# Fitting an antibody Fv to an SCP2 domain

Burying hydrophobic side chains can drive association, but burying a charge without a partner is costly. This site, on the SCP2 sterol-binding domain-containing protein of Peribacillus tepidiphilus, posed both issues at once: its largely helical surface mixed leucine, methionine and phenylalanine with lysine, arginine and glutamate.

Target sequence: MSELLKQFIKECNKRNHISLLLPEKGMYVKILIGESQYGFFISKEAITLELSEESHTIVQIECNLQTATAWLSGKMKLQELINQKTMKVKGSFRDVLRLESIVMLAKPY

Starting Fv: VH: DVQLQQSGAELVRPGASVKLSCKASGYTSTNFDVHWVKQTPVHGLEWIGAIFFRDGDTAYSQKFKGKATKTADKSSSTAYMELRSLTSEDSAVYYCTITSIETFSLAYWGQGTLVTVSS VL: DIVMTQSPKSMSMSVGERVTLSCKASENVAYLVSWYQQKPEQSPKLLIYGASNRATGVPDRFTGSGSATDFTLTLSSVQAEDLADYYCGQYNFEKRTFGAGTKLELK

The predicted pose of the binder on its target:
Amino acid sequence: MSELLKQFIKECNKRNHISLLLPEKGMYVKILIGESQYGFFISKEAITLELSEESHTIVQIECNLQTATAWLSGKMKLQELINQKTMKVKGSFRDVLRLESIVMLAKPY
Amino acid sequence: DVQLQQSGAELVRPGASVKLSCKASGYTSTNFDVHWVKQTPVHGLEWIGAIFFRDGDTAYSQKFKGKATKTADKSSSTAYMELRSLTSEDSAVYYCTITSIETFSLAYWGQGTLVTVSS
Amino acid sequence: DIVMTQSPKSMSMSVGERVTLSCKASENVAYLVSWYQQKPEQSPKLLIYGASNRATGVPDRFTGSGSATDFTLTLSSVQAEDLADYYCGQYNFEKRTFGAGTKLELK
């Protein structure tokens, strides 16, 4: 999981074309895989590995490692994973759509 | 399940303002986004902007900044859009619509409100 | 703003024919494209989301495809009830834009 997030963050930080999607106030994302917690922070300056406090989390995702891999590599659409009930998401539609847009545009092709 | 009821047709004079409403029912979350769309025969569907009920924030198409102002009343699940300084170019059908988590697309549409600006 | 360009502007078809509608984005929108059907005197109805996913209740004869900048909506066998205006729209965060629409008429 941590290596997957590091690769995802590396690809995002290389891509100028996603800069307009980056939030002005920042967005904490938490990913729960079993009992493990992972997180990253999305801002205009960069995307960084960071585990947020519960009260600061803007989007929370709960899934298994296989599902997280399929999503963050851009192989499966977030809506498909939610509809299959392999992923649970907490957050506003606006924030979740922003996150999905970033993930999909970070895909190396 | 989800229904959007829009306010009735408006016949107004140039220079006036009009306030349109859109009431959502059957929606179980107060964390939804209301979008407004203008339709004319010439331009088809044009996105005006959105109001995000979670925090009351708004986004506007550049074309409609200064023309449209959006507000919301969470307690009644009602969104409002005020159009000001009306001209004949503002005559159109105005839709409200909301996104769904399943599609992130404009899944639910109101019936539309016809606004006619006539001297 | 991302410009969505639809073609053709209109077409006349016979029942049973295969129809393909085009929608091109001015910049990469990944799969974040929806298609809407609007019948006369009705509100728009979501047909396709995520470029290729059918909304609930949409018949299998409707197929969406494409990614990045080039998108298509295909009707494998047009039916009389498919006479409508068809709009594509992008929903790459945050601002949405629509194409000008394609009018589908029966011969």

Nothing was measured, and all structures and outcomes here were computed. HC and LC mark the binder's heavy and light chains, each numbered sequentially; residues without a prefix belong to the target. Each design was built on, and compared with, the best so far, called the template.

## Design 1: HC F52Y + LC R96F

Given HC F52Y + LC R96F, the model expected diminished binding. In CDR-H2, tyrosine lay against R94 as phenylalanine had, while the CDR-L3 swap gave up a faint touch on L97. Elsewhere, HC R54 approached the like-charged R94, and hydrogen bonds to K77 and N83 disappeared. Neither swap could be blamed individually.

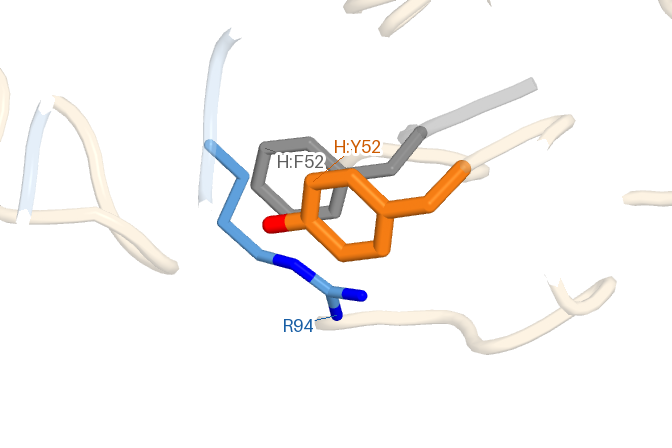
HC F52Y beside R94, with the old side chain gray, the new one orange and target residues blue. Here and below, any dashes link polar atoms that lie close in one sampled model; the text follows the consensus of the predictions, so the two can differ.

## Design 2: LC Y31F

The swap LC Y31F brought a steep decline in predicted binding. This CDR-L1 tyrosine had rested against K77, E100 and M104 and hydrogen-bonded to Q79 and E100. Phenylalanine lacks only the hydroxyl, yet no reliable pose emerged, suggesting that those hydrogen bonds helped seat the Fv.

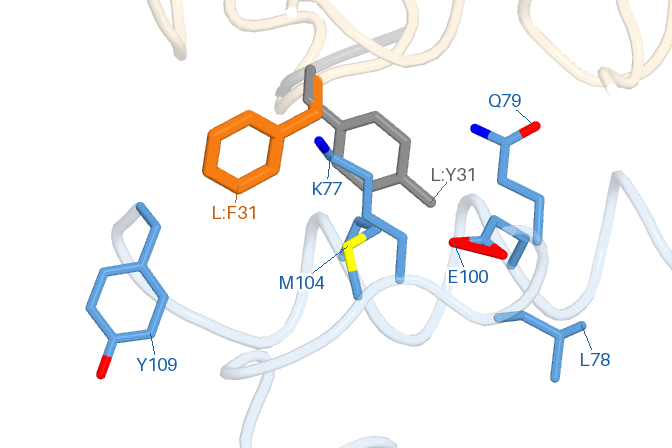
LC Y31F with K77, L78, Q79, E100 and M104.

## Design 3: HC D57G + LC Y31R

HC D57G + LC Y31R, placed in the template, shifted predicted binding very unfavorably. The pair removed both a CDR-H2 salt bridge to R94 and the tyrosine's ring and hydroxyl. The model could not place the variant confidently, so no new contacts could be read.

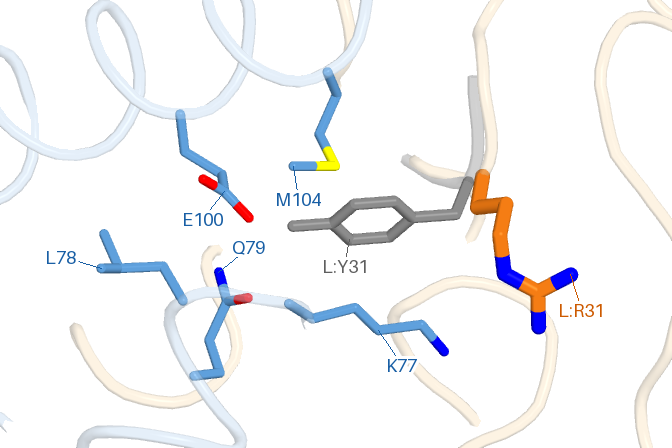
LC Y31R, overlaid on the template's pose, near K77, Q79, E100 and M104.

## Design 4: HC D33E + HC T99Y

The HC D33E + HC T99Y variant was predicted to bind less tightly than the template. Both original residues had only brushed the target. Their larger replacements pressed on F93, and the glutamate hydrogen-bonded to the F93 and R94 backbone. However, the pose moved and LC Y31 lost its packing against E100 and M104, perhaps outweighing those gains.

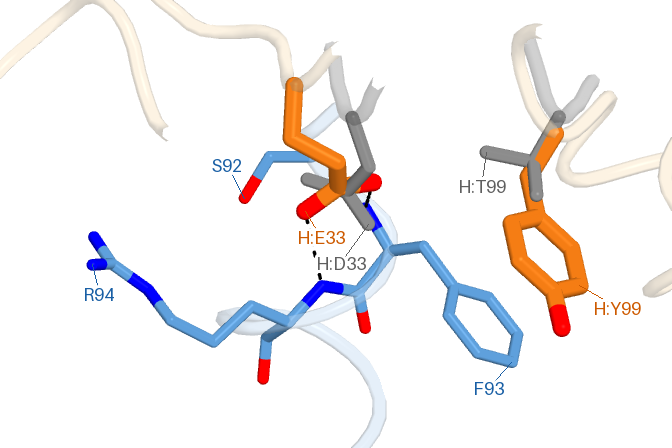
HC D33E + HC T99Y near S92, F93 and R94, with the old binder overlaid on the new pose.

## Design 5: HC F52Y + LC N92F

With HC F52Y + LC N92F, modelled association was favored over the template. HC Y52 again lay against R94. In CDR-L3, LC F92 traded asparagine's hydrogen bond to S101 for packing against L21, S101 and L105. Covering two leucines with a ring plausibly helped, though neither swap was tested alone. This design became the template.

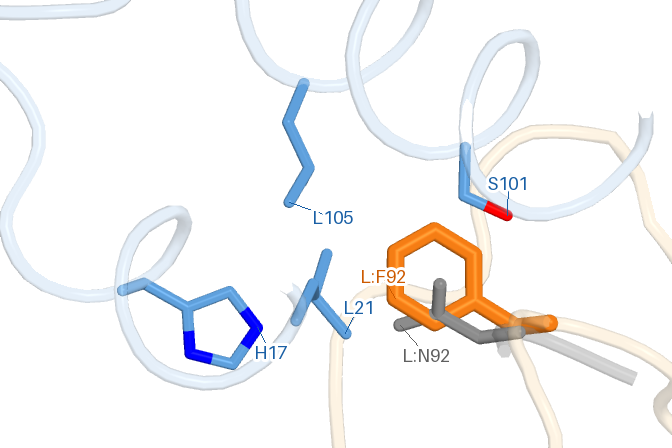
LC N92F among H17, L21, S101 and L105.

## Design 6: LC Y31T + LC Y91L

Given LC Y31T + LC Y91L, the model expected greatly diminished binding. LC T31 reached only K77, giving up Q79, E100, M104 and a hydrogen bond to the L78 backbone. In CDR-L3, LC L91 kept L97 but lost the tyrosine's hydrogen bond and packing with Q79. The smaller side chains apparently could not span these distances.

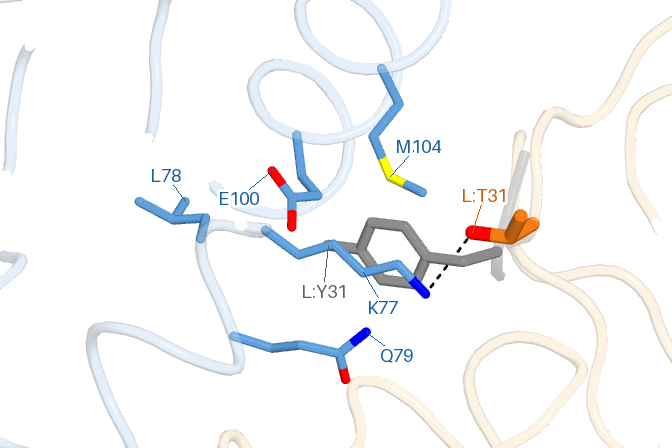
LC Y31T with K77, L78, Q79, E100 and M104.

## Design 7: HC S100T

The swap HC S100T brought an improvement in predicted binding. Serine and threonine alike only grazed F93, and neighboring packing on F93 and I82 was lost, so the contacts did not explain the gain. The branched side chain may have steadied CDR-H3. This design became the template for those that followed.

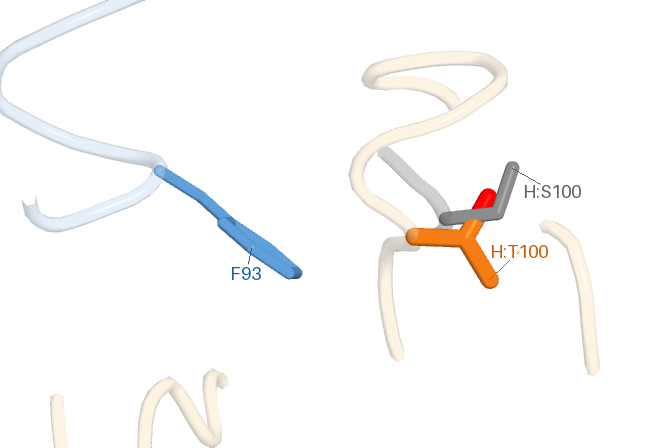
HC S100T near F93.

## Design 8: HC I101L

HC I101L left predicted binding about where it was. Leucine preserved this CDR-H3 position's contact with F93 and also reached I82. Either aliphatic shape seemed to suit these nonpolar neighbors, and the template stayed.

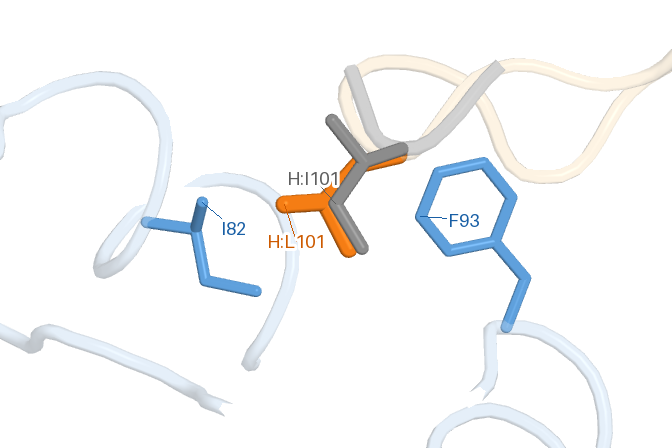
HC I101L beside I82 and F93.

## Design 9: LC A30E + LC Y91L

The LC A30E + LC Y91L variant was expected to bind less tightly. Glutamate met M104 as alanine had, bringing a charge beside a nonpolar residue, while LC L91 touched F93 instead of L97. LC Y31 also lost its L78 backbone bond and its packing on E100, a possible source of the decline.

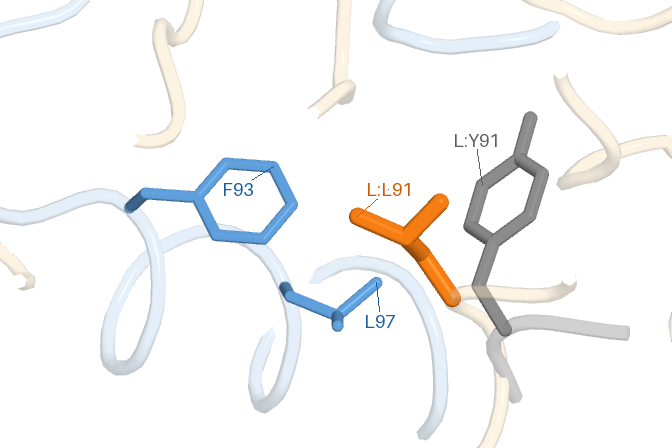
LC Y91L with F93 and L97.

## Design 10: LC Y31R

With LC Y31R alone, modelled association was strongly disfavored. Arginine might in principle pair with E100, but it would also sit near the positive K77, without a ring to lay against M104. No dependable pose formed, showing that this swap could do such damage without HC D57G.

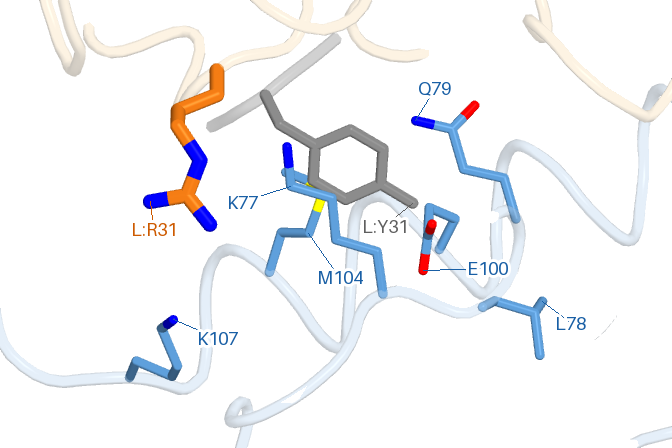
LC Y31R near K77, Q79, E100, M104 and K107.

## Design 11: LC E94W

Given LC E94W, the model expected diminished binding. The CDR-L3 glutamate had formed a salt bridge with the target's R94. Tryptophan instead lay against R94 and R98, while LC F93 lost its contacts with R94 and L97. Added bulk apparently did not repay the lost charge pair and disturbed packing.

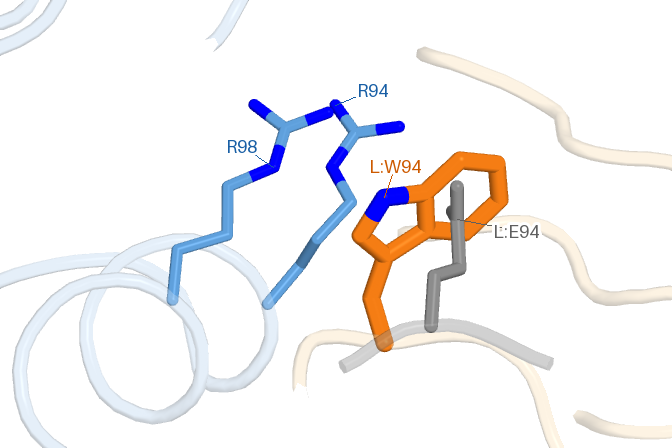
LC E94W beside R94 and R98.

## Design 12: HC D57Q

The swap HC D57Q brought essentially no change in predicted binding. Glutamine replaced the salt bridge to R94 with a hydrogen bond. A neutral partner seemed sufficient here, perhaps because LC E94 still offered a negative charge. The swap was not kept.

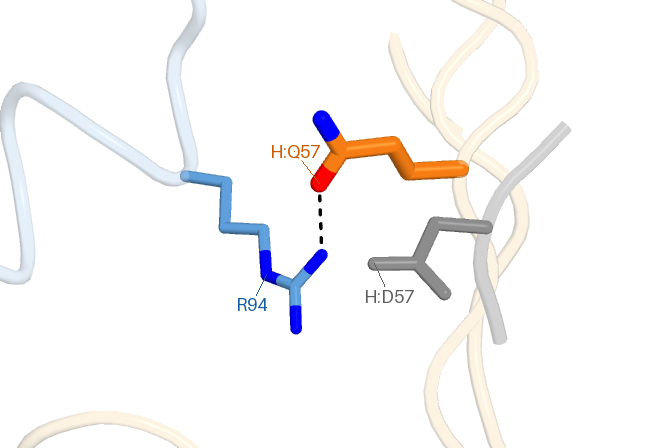
HC D57Q beside R94.

## Design 13: LC Y91L + LC R96F

LC Y91L + LC R96F shifted predicted binding unfavorably. LC L91 retained L97, and LC F96 merely skimmed F93 where arginine had skimmed L97. CDR-H3 gained packing, but hydrogen bonds to K77 and the L78 and G91 backbones vanished. Those indirect losses may have mattered more.

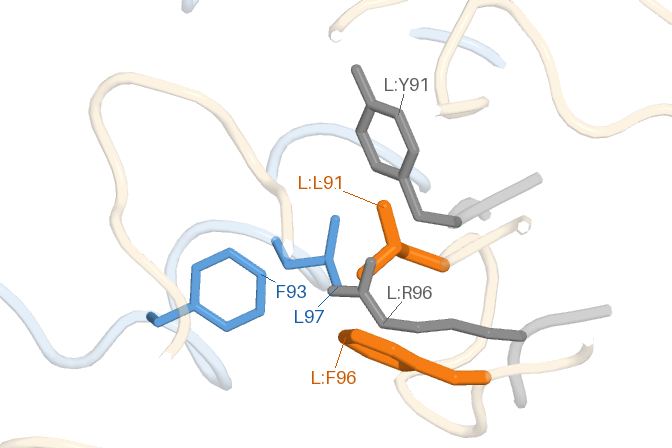
LC Y91L + LC R96F with F93 and L97.

## Design 14: HC D55W + LC Y49L

The HC D55W + LC Y49L variant was predicted to bind about as tightly as the template. In CDR-H2, tryptophan brushed S92 and D95, where aspartate had made no lasting contact. The framework leucine exchanged a hydrogen bond to N83 for packing on Q79. Both positions seemed tolerant, unless their effects cancelled, and neither swap was kept.

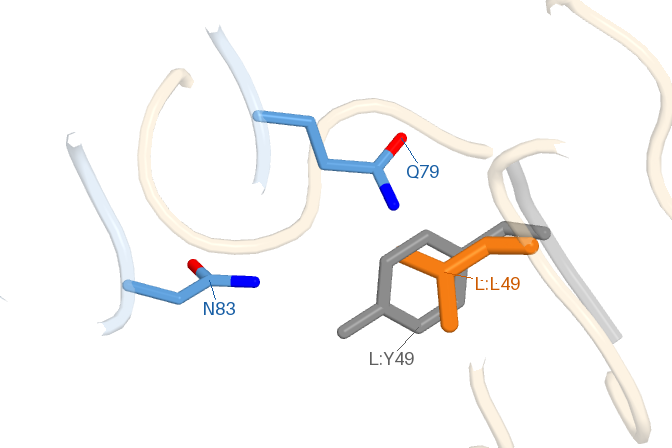
LC Y49L near Q79 and N83.

## Design 15: LC Y31N

With LC Y31N, modelled association was heavily disfavored. Asparagine touched only K77, abandoning L78, E100 and M104, and the CDR-L2 hydrogen bonds to K77 also disappeared. Polarity without tyrosine's reach and ring was apparently insufficient.

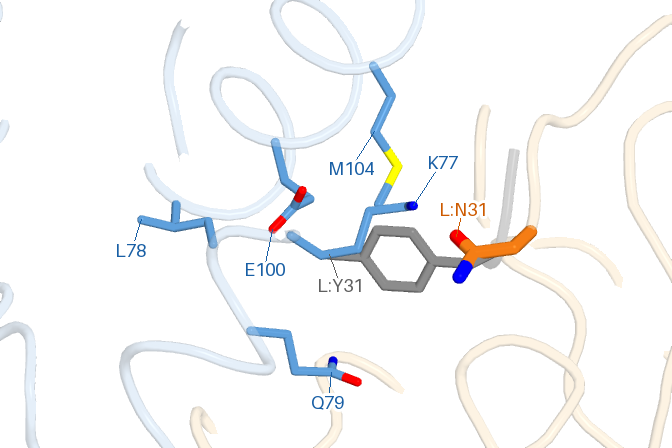
LC Y31N with K77, L78, Q79, E100 and M104.

## Design 16: HC F32L + HC I101L

Given HC F32L + HC I101L, the model expected roughly unaltered binding. Neither residue at HC 32, in CDR-H1, engaged the target steadily, and HC L101 again added I82 to its F93 contact. The result echoed design 8, suggesting that HC F32L mattered little. The template stayed.

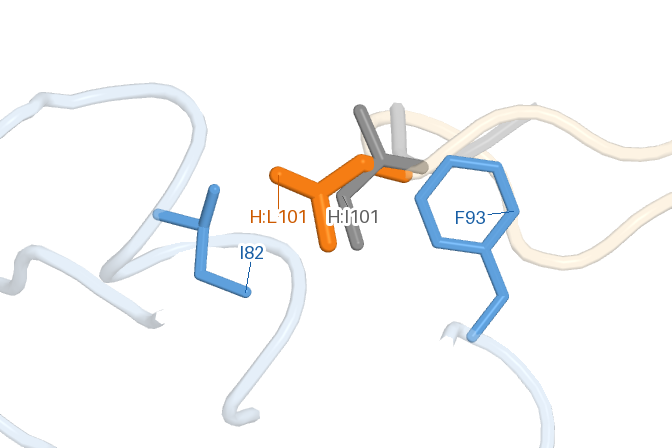
HC I101L against I82 and F93.

## Design 17: HC I101F + LC F93L

The pair HC I101F + LC F93L brought a decline in predicted binding. HC F101 still met the target's F93. In CDR-L3, LC L93 kept L21 and a backbone hydrogen bond to S101 but lost the ring's contacts with R94, L97 and R98. That reduced coverage was a plausible cause, although the swaps were not separated.

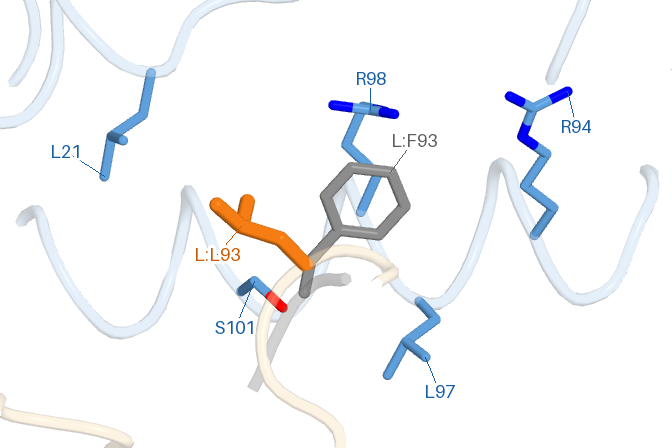
LC F93L with L21, R94, L97, R98 and S101.

## The resulting Fv

Design 7, carrying HC F52Y + HC S100T + LC N92F, was the best overall. It was predicted to bind better than the starting Fv, with moderate confidence in the modelled interface.

Final Fv: VH: DVQLQQSGAELVRPGASVKLSCKASGYTSTNFDVHWVKQTPVHGLEWIGAIYFRDGDTAYSQKFKGKATKTADKSSSTAYMELRSLTSEDSAVYYCTITTIETFSLAYWGQGTLVTVSS VL: DIVMTQSPKSMSMSVGERVTLSCKASENVAYLVSWYQQKPEQSPKLLIYGASNRATGVPDRFTGSGSATDFTLTLSSVQAEDLADYYCGQYFFEKRTFGAGTKLELK

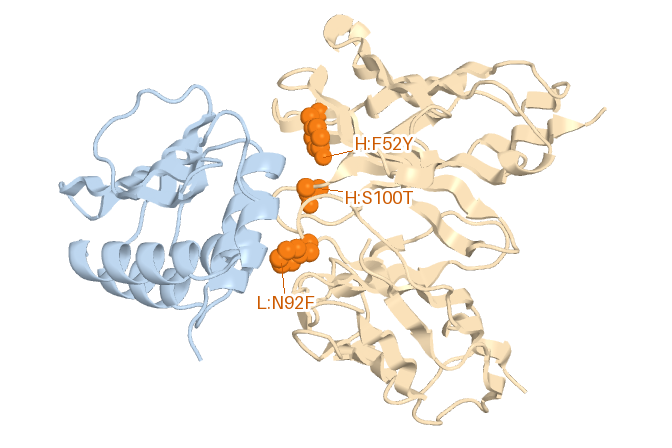
The final complex, with the target pale blue, the binder pale orange and side chains changed from the start as orange spheres.

## What this target wants from a binder

Above all, the predictions favored tyrosine at LC 31, packing against K77, E100 and M104 while hydrogen-bonding to E100 and the L78 backbone. Every design replacing it fared far worse, suggesting that both ring and hydroxyl were needed.

The favored designs covered L21, L97 and L105 with aromatics at LC 91, 92 and 93, though the evidence came from paired swaps. HC F104 lay against F93, V96 and L97, and either isoleucine or leucine served at HC 101. Threonine beat serine at HC 100 for unclear reasons. Around R94, the model preferred glutamate to tryptophan at LC 94, accepted aspartate or glutamine at HC 57, and kept a ring at HC 52.

The predictions argued against replacing LC Y31 or placing tryptophan at LC 94 and, less decisively, against shrinking the CDR-L3 aromatics, enlarging HC 33 and HC 99 together, or introducing LC R96F. New contacts often failed to pay when established ones were lost.